# Changing an antibody's loops against a four helix bundle

The surface this antibody covers is helical and rich in charge. Lysines, arginines, glutamates and an aspartate share it with a few neutral polar residues, isoleucines and a tyrosine. It belongs to a four helix bundle protein from Prevotellaceae.

Target sequence: MNDFYYKKLDAYKIAKEFTIYVYSLIRKFPPFEQYALCDQLRRATVSVPSNIAEGMGRMAIKERVHFLEISYASMTEALCQLDISESLGYITLEELQNAEEISDRLGRVMSGLRKSLNDKLNINQG

Starting antibody Fv: VH: EVQLVQSGAEVKKPGSSVKVSCKASGGNFELYAINWVRQAPGQGLEWMGGIIAISGSTNYAQKFQGRVTITADESTSTAYMELSSLRSEDTAVYFCARSEQFNSSDFEIWGQGTMVTVSS VL: QSVLTQPPSASGTPGLRVTISCSGSSSNIGRSYVNWYQHLPGTAPKLLIHSNNQRPSGVPDRFSGSKSGTSASLAISGLQSEDEADYYCAARDRSIKSNVFGGGTKLTVL

Here is the predicted structure of the unmutated complex.
Amino acid sequence: MNDFYYKKLDAYKIAKEFTIYVYSLIRKFPPFEQYALCDQLRRATVSVPSNIAEGMGRMAIKERVHFLEISYASMTEALCQLDISESLGYITLEELQNAEEISDRLGRVMSGLRKSLNDKLNINQG
Amino acid sequence: EVQLVQSGAEVKKPGSSVKVSCKASGGNFELYAINWVRQAPGQGLEWMGGIIAISGSTNYAQKFQGRVTITADESTSTAYMELSSLRSEDTAVYFCARSEQFNSSDFEIWGQGTMVTVSS
Amino acid sequence: QSVLTQPPSASGTPGLRVTISCSGSSSNIGRSYVNWYQHLPGTAPKLLIHSNNQRPSGVPDRFSGSKSGTSASLAISGLQSEDEADYYCAARDRSIKSNVFGGGTKLTVL
């Protein structure tokens, strides 16, 4: 029942948008990167929505915050790999900037969610 | 084949609101952005804002921030643009247009346009 | 006024070449693809050029686009009377996070 809940979260929806966009870029990478940079980028990118969903399936507020923080770190890792990809010429500067704009929206929403969860955690500890 | 079909012409009084619809044919409505562009008589094209249905994310031109609301209904494959507090200078043809990327300005598919006239 | 600056009008002779300029800044043309539209009054705009210099299917190869620094140009070779229209450049501006159009250029074919 609670699995369906994460699909209504803005953070999950934007993370899904990010993932789909990054996968569209990966399709253009050279074949020799498939088990190197592409593999790392796919893992980091998919981890963003996956950790949001995993966290929202947890009952403990501390665990929800933990998975949200892992998701944020995965987003940062993916952005780092995309920045390297632009420097290597695998994607254009415009494509990198588009990914950065999606991640900026996602980061703001994830930060708001993390604050809301931490507020609940402080109340429950009290 | 993808087509965008807009609602019919409207005549409105100053201070009221208008809501224009844009129905997409073809699949994958949720994966595309719908943008709204207007042209007042004797004026150029002006981007108003857009929405991407998969995330529900919206982006509005600063000029229209606070007066424009763009929404999408995936079940009917329809986007809507509502402009409030209408003035005579809002008289224009309003177009919807589709892009593959939320933040791009390359619109290959356009609606037929909706004339909105604001007069007392 | 318009974030992107175009001459308000241009004219050309049938069979010859005309260019239409579009001037922007580092926050728009300098960092984003430029797109070009042809607009005949009473119709929807038509995408002529996307991604600086790419033609959509069905656009004749006599239309071409280029970009250098913060400026872009649309060129029409072999000019025809049906090319008489309004032409707009468009780009994303990354600083104001908006799509922007140029003011438009009315092309007259003489």

Every structure and binding outcome here is computed, and none is measured in the lab. Antibody residues carry the label VH or VL and are numbered sequentially along each chain. Unlabelled residues belong to the target. Each candidate is made from, and compared with, the best design so far, called the parent. The first parent is the starting Fv, which cannot be placed reliably on the target.

## VH Phe102Arg / VL Arg92Ser

With this candidate, binding is expected to decrease relative to the parent. It trades an aromatic ring for a positive charge in CDR-H3 and removes a positive charge from CDR-L3. Neither design has a dependable pose, so contacts cannot explain the difference. The starting Fv remains the parent.

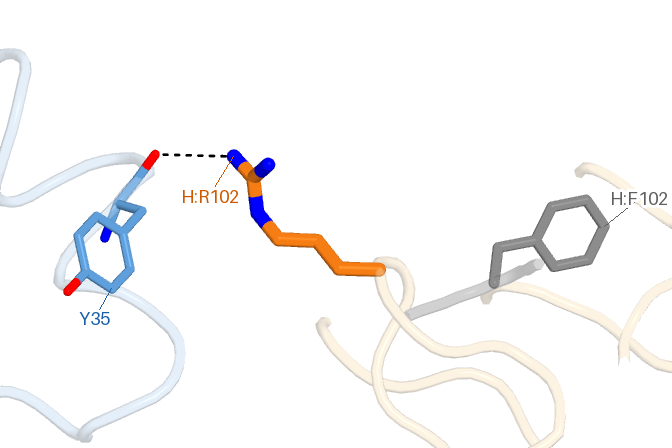
VH Phe102Arg near target Tyr35, with the old binder laid onto the new pose, the old side chain in gray, the new in orange and the target in blue. These views use one predicted model apiece and draw its polar contacts as dashes; only those that persist from model to model count as bonds in the text.

## VH Ala33Ser / VL Tyr33Asp

Predicted affinity after these changes stands far above the parent's, and both are carried forward. A credible pose appears, in which VL Asp33 of CDR-L1 rests against Glu94 and forms a backbone hydrogen bond with it. VH Ser33, in CDR-H1, makes no lasting contact.

Neighbouring carboxylates normally repel, so charge pairing does not explain the gain. The smaller aspartate may let its loop sit closer, or the serine may help indirectly.

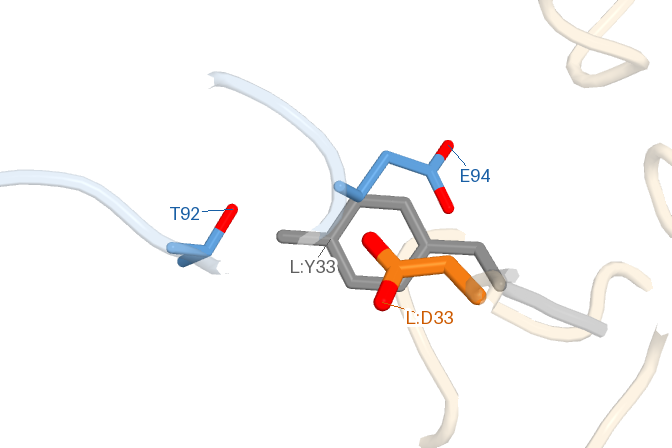
VL Tyr33Asp with target Thr92 and Glu94.

## VH Phe102Ala / VL Asp33Glu

There is reason to expect that this pair makes binding much weaker, so the parent stays. VH Phe102 lies against Glu17 and Tyr21 in the parent, whereas the candidate has no reliable placement. Losing the ring plausibly removes useful packing, though lengthening the acid beside Glu94 could also hurt.

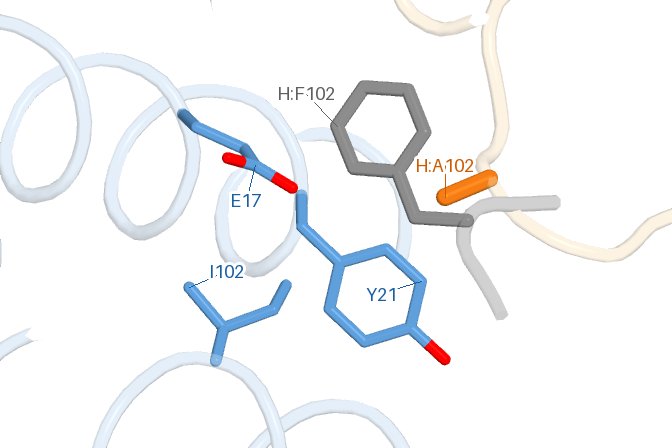
VH Phe102Ala with target Glu17, Tyr21 and Ile102.

## VH Phe102Thr / VH Ser104Asn

With these CDR-H3 changes, affinity will probably fall sharply, and neither is kept. The model again fails to settle on a pose. VH Ser104 only grazes Glu94 in the parent, so suspicion falls on the missing ring, whose broad surface threonine cannot supply. Still, the asparagine may share the blame.

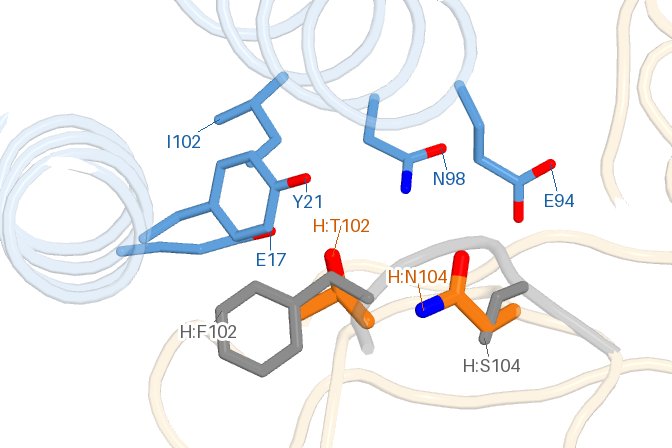
VH Phe102Thr / VH Ser104Asn laid onto the parent's pose, with target Glu17, Tyr21, Glu94, Asn98 and Ile102.

## VH Tyr32Ser / VH Gln101Leu

Once these changes are made, binding is expected to increase, and the candidate becomes the parent. In CDR-H3, VH Gln101 only brushes Glu94 and Asn98, while the leucine settles against Glu17 and Ile20. VH position 32, in CDR-H1, has no stable contact before or after.

Other residues adjust too. VH Phe102 leaves Glu17 and picks up Ile20 and Ser24, and VH Glu30 gains a salt bridge to Lys16. Leucine seems suited to the nonpolar surface of Ile20 and the carbon stem of Glu17, although the smaller serine could also enable the rearrangement.

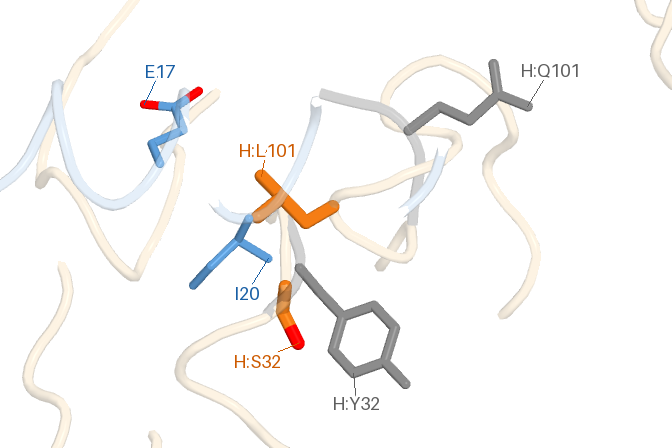
VH Gln101Leu / VH Tyr32Ser with target Glu17 and Ile20, the old binder laid onto the new pose.

## VH Gly56Asp / VH Ser104Pro

Modelled affinity stands above the parent's, so both changes stay. Neither position holds a steady contact beforehand. Now VH Asp56, in CDR-H2, forms a salt bridge with Lys13, and VH Pro104 leans on Asn98, while VL Arg92 loses its packing against Glu101. Proline may also stiffen CDR-H3, but either change could account for the gain.

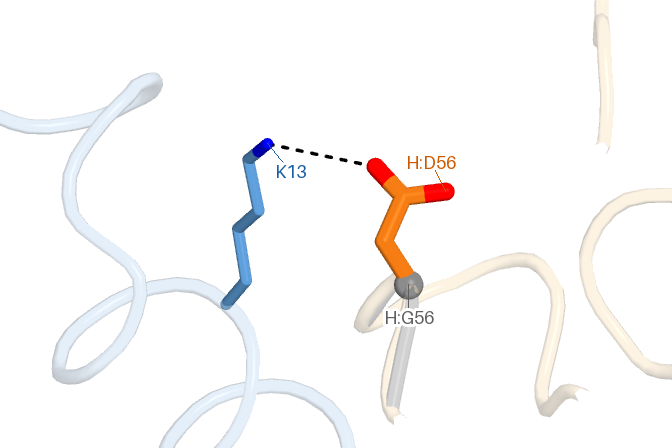
VH Gly56Asp with target Lys13.

## VH Pro104Ser / VL Asp33Tyr

These two reversions can be expected to make binding much weaker, and both are dropped. Serine gives up the Asn98 contact. Tyrosine keeps the packing and backbone hydrogen bond with Glu94 and even removes the like-charge pairing. The visible loss is therefore at the proline, though the tyrosine's bulk may carry a cost that contacts do not reveal.

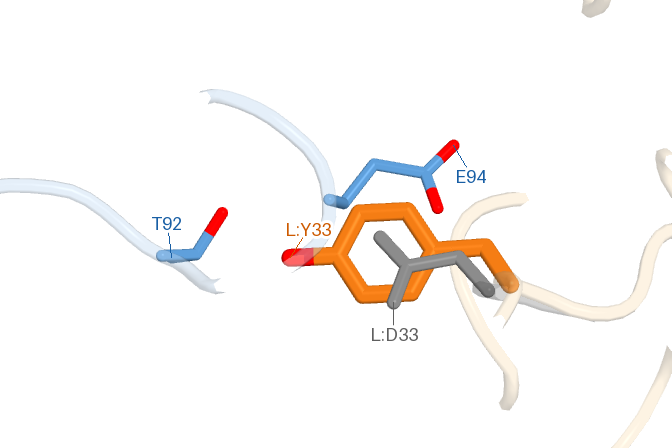
VL Asp33Tyr with target Thr92 and Glu94.

## VH Ile54Ala / VH Asp56Trp

After this CDR-H2 pair, affinity will probably drop steeply, leaving the parent in place. VH Ile54 lies across Lys16 and Glu17, and VH Asp56 pairs with Lys13. Neither replacement keeps hold of the target, and the antibody takes a different pose. Alanine is probably too short to fill in for isoleucine, and tryptophan offers the lysine no negative charge.

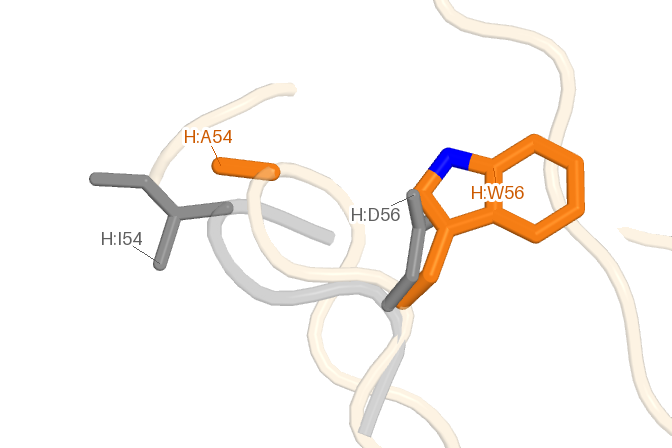
VH Ile54Ala / VH Asp56Trp, with the old binder laid onto the new pose and no target residue near enough to draw.

## VH Ile54Tyr / VL Asp33Lys

For this candidate, binding is expected to decrease greatly, so it is set aside. Lysine looks like a natural partner for Glu94, yet no trustworthy pose emerges. Tyrosine may fit poorly where isoleucine meets Lys16 and Glu17, or lysine may disturb CDR-L1. Without a pose, both remain guesses.

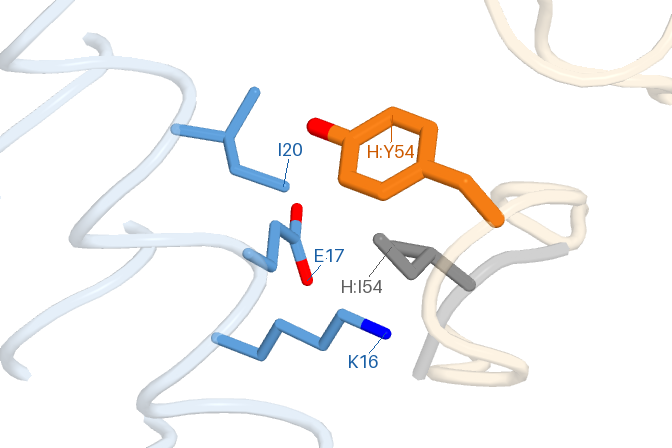
VH Ile54Tyr with target Lys16, Glu17 and Ile20.

## VL Asp33Arg / VL Lys97Tyr

Computed affinity stands far below that of the parent, which is retained. VL Arg33 keeps the packing and backbone hydrogen bond with Glu94 and adds a salt bridge, while VL Arg94 gains a hydrogen bond to Gln97. In CDR-L3, VL Tyr97 still touches Glu101 but lacks the lysine's salt bridge to Asp104. VH Pro104 also comes away from Asn98. These losses may outweigh the attractive new charge pair.

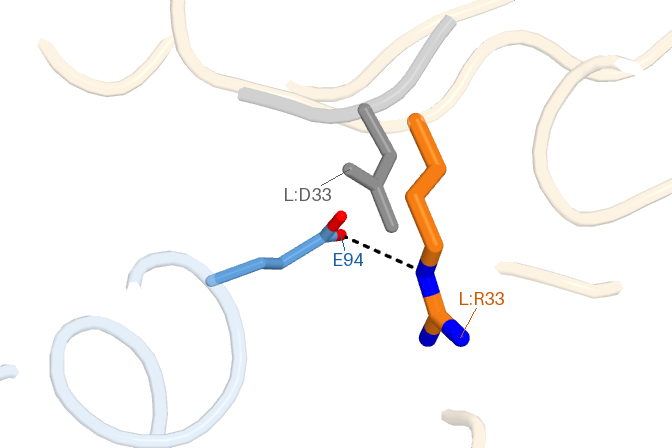
VL Asp33Arg with target Glu94.

## VH Ile52Thr / VH Glu108Asp

There is reason to expect stronger binding from this pair, which gives the new parent. VH Thr52, in CDR-H2, sits against Glu17 just as isoleucine does, and VH position 108, in CDR-H3, has no consistent contact with either acid in place. The contacts do not explain the gain, though a smaller, more polar threonine may be more comfortable beside a glutamate.

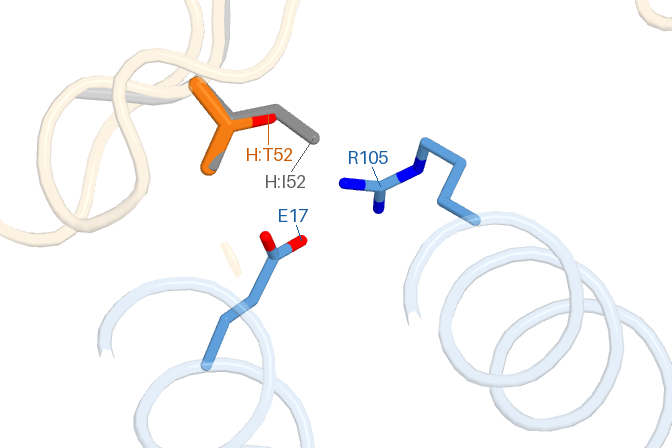
VH Ile52Thr with target Glu17 and Arg105.

## VH Glu30Gln / VH Pro104Ser

Given these changes, affinity will probably decrease, and the parent stands. Neutral glutamine in CDR-H1 loses the salt bridge to Lys16, and serine only skims Asn98 where proline sits against it. Either loss could matter. Both candidates that restore VH Ser104 have now fared worse, which hints that proline is useful.

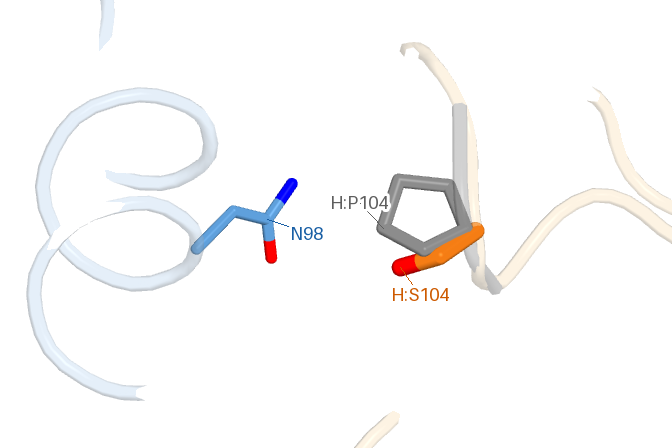
VH Pro104Ser with target Asn98.

## VH Thr52Ser / VH Ile54Thr

With both side chains trimmed, binding is expected to fall far below the parent's, and neither change survives. VH position 52 lets go of Glu17, VH position 54 lets go of Lys16 and Glu17, and the antibody docks differently. CDR-H2 seems to need enough hydrocarbon to lie against the stems of these charged residues.

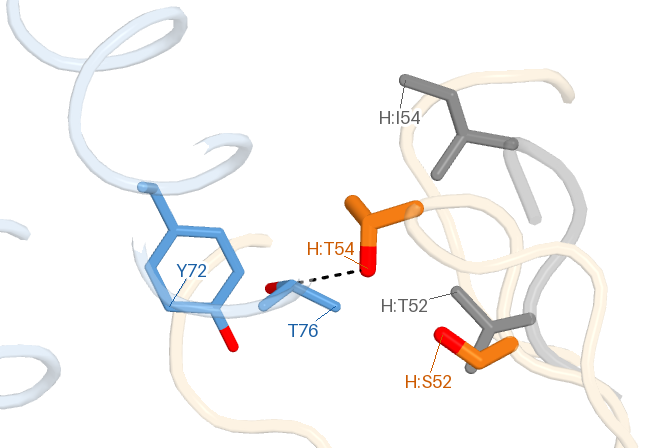
VH Ile54Thr / VH Thr52Ser with target Tyr72 and Thr76, the old binder laid onto the new pose.

## VH Asp56Gly / VL Ile96Thr

Predicted affinity stands about level with the parent's, so the parent is kept. Glycine removes the Lys13 salt bridge, and VL position 96, in CDR-L3, makes no lasting contact either way. Elsewhere, VL Lys97 gains packing against Glu101 and VL Arg31 loses packing against Gln97. The Lys13 bridge appears dispensable, unless the other change offsets its loss.

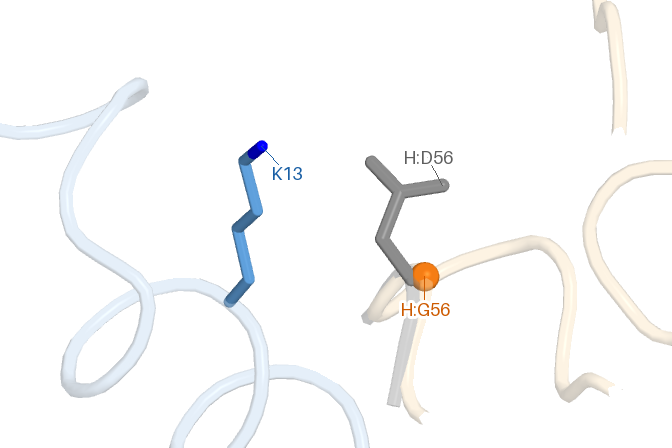
VH Asp56Gly with target Lys13.

## VH Ser55Asp / VH Phe102Trp

This pair can be expected to weaken binding greatly and is not carried forward. In the parent, VH Ser55 of CDR-H2 nestles among Lys13, Ile14 and Glu17 and hydrogen bonds to that glutamate, while VH Phe102 covers Ile20 and Ser24. The candidate has no dependable pose. Aspartate could repel Glu17, and tryptophan may be too large for the phenylalanine's place.

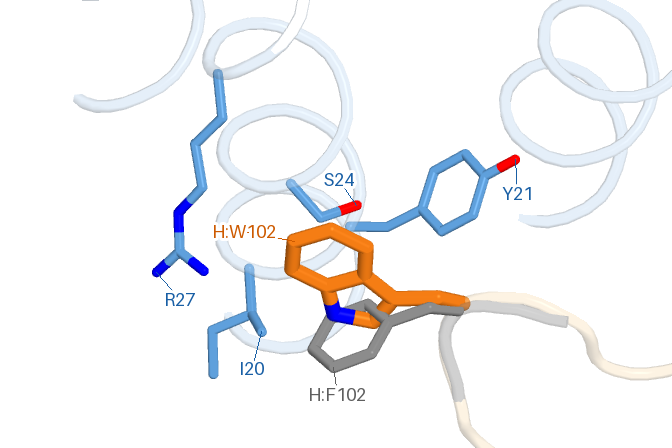
VH Phe102Trp laid onto the parent's pose, with target Ile20, Tyr21, Ser24 and Arg27.

## VH Leu101Pro / VL Asp33Val

With these changes, affinity will probably decrease by a wide margin, so the parent holds. Proline loses the leucine's contact with Glu17, and the pose shifts. Valine preserves the backbone hydrogen bond and packing at Glu94. Proline may bend CDR-H3 unfavorably here, though valine cannot be cleared.

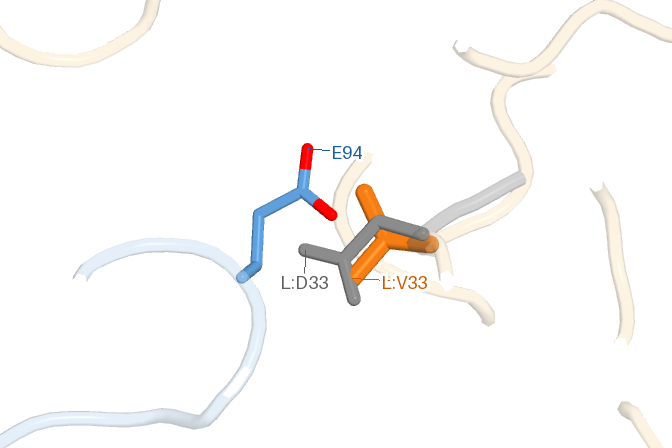
VL Asp33Val with target Glu94.

## The best design

The best design is the parent established by VH Ile52Thr / VH Glu108Asp. It also carries VH Tyr32Ser / VH Ala33Ser / VH Gly56Asp / VH Gln101Leu / VH Ser104Pro / VL Tyr33Asp. It is predicted to bind far better than the starting Fv, and its interface is modelled with confidence.

Final sequence: VH: EVQLVQSGAEVKKPGSSVKVSCKASGGNFELSSINWVRQAPGQGLEWMGGITAISDSTNYAQKFQGRVTITADESTSTAYMELSSLRSEDTAVYFCARSELFNPSDFDIWGQGTMVTVSS VL: QSVLTQPPSASGTPGLRVTISCSGSSSNIGRSDVNWYQHLPGTAPKLLIHSNNQRPSGVPDRFSGSKSGTSASLAISGLQSEDEADYYCAARDRSIKSNVFGGGTKLTVL

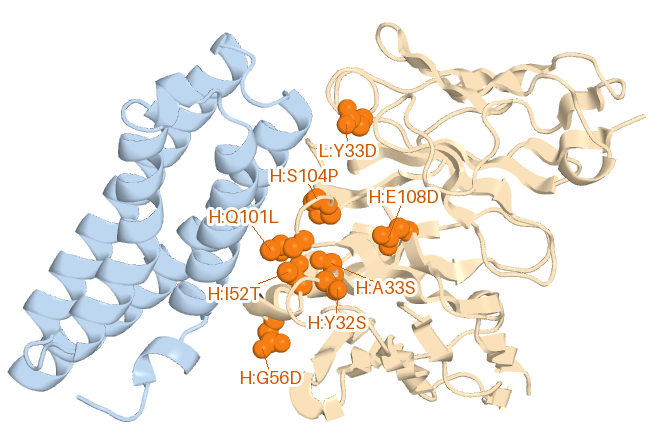
The whole final complex, with the target in pale blue, the binder in pale orange and side chains that differ from the start as orange spheres.

## What this target wants

Because every candidate pairs two changes, preferences at single positions are inferences. The predictions favor well-sized nonpolar side chains along the helix from Lys16 to Ser24: VH Ile54 on Lys16 and Glu17, VH Leu101 on Glu17, VH Leu31 on Ile20, and VH Phe102 on Ile20 and Ser24. Small polar VH Thr52 and VH Ser55 suit the space around Glu17, and VH Pro104 suits Asn98.

The favored design also matches charges. VH Glu30 pairs with Lys16, while VL Arg92, VL Arg94 and VL Lys97 meet the acidic run of Glu94, Glu101 and Asp104. The bridge from VH Asp56 to Lys13 looks less important. VL Asp33 is the exception to charge matching: it sits beside Glu94, yet every candidate replacing it is predicted to bind much more weakly.

The predictions argue against shrinking or enlarging VH Ile54 and VH Phe102, placing an acid at VH position 55 or a proline at VH position 101, and giving up established contacts for a tempting new salt bridge.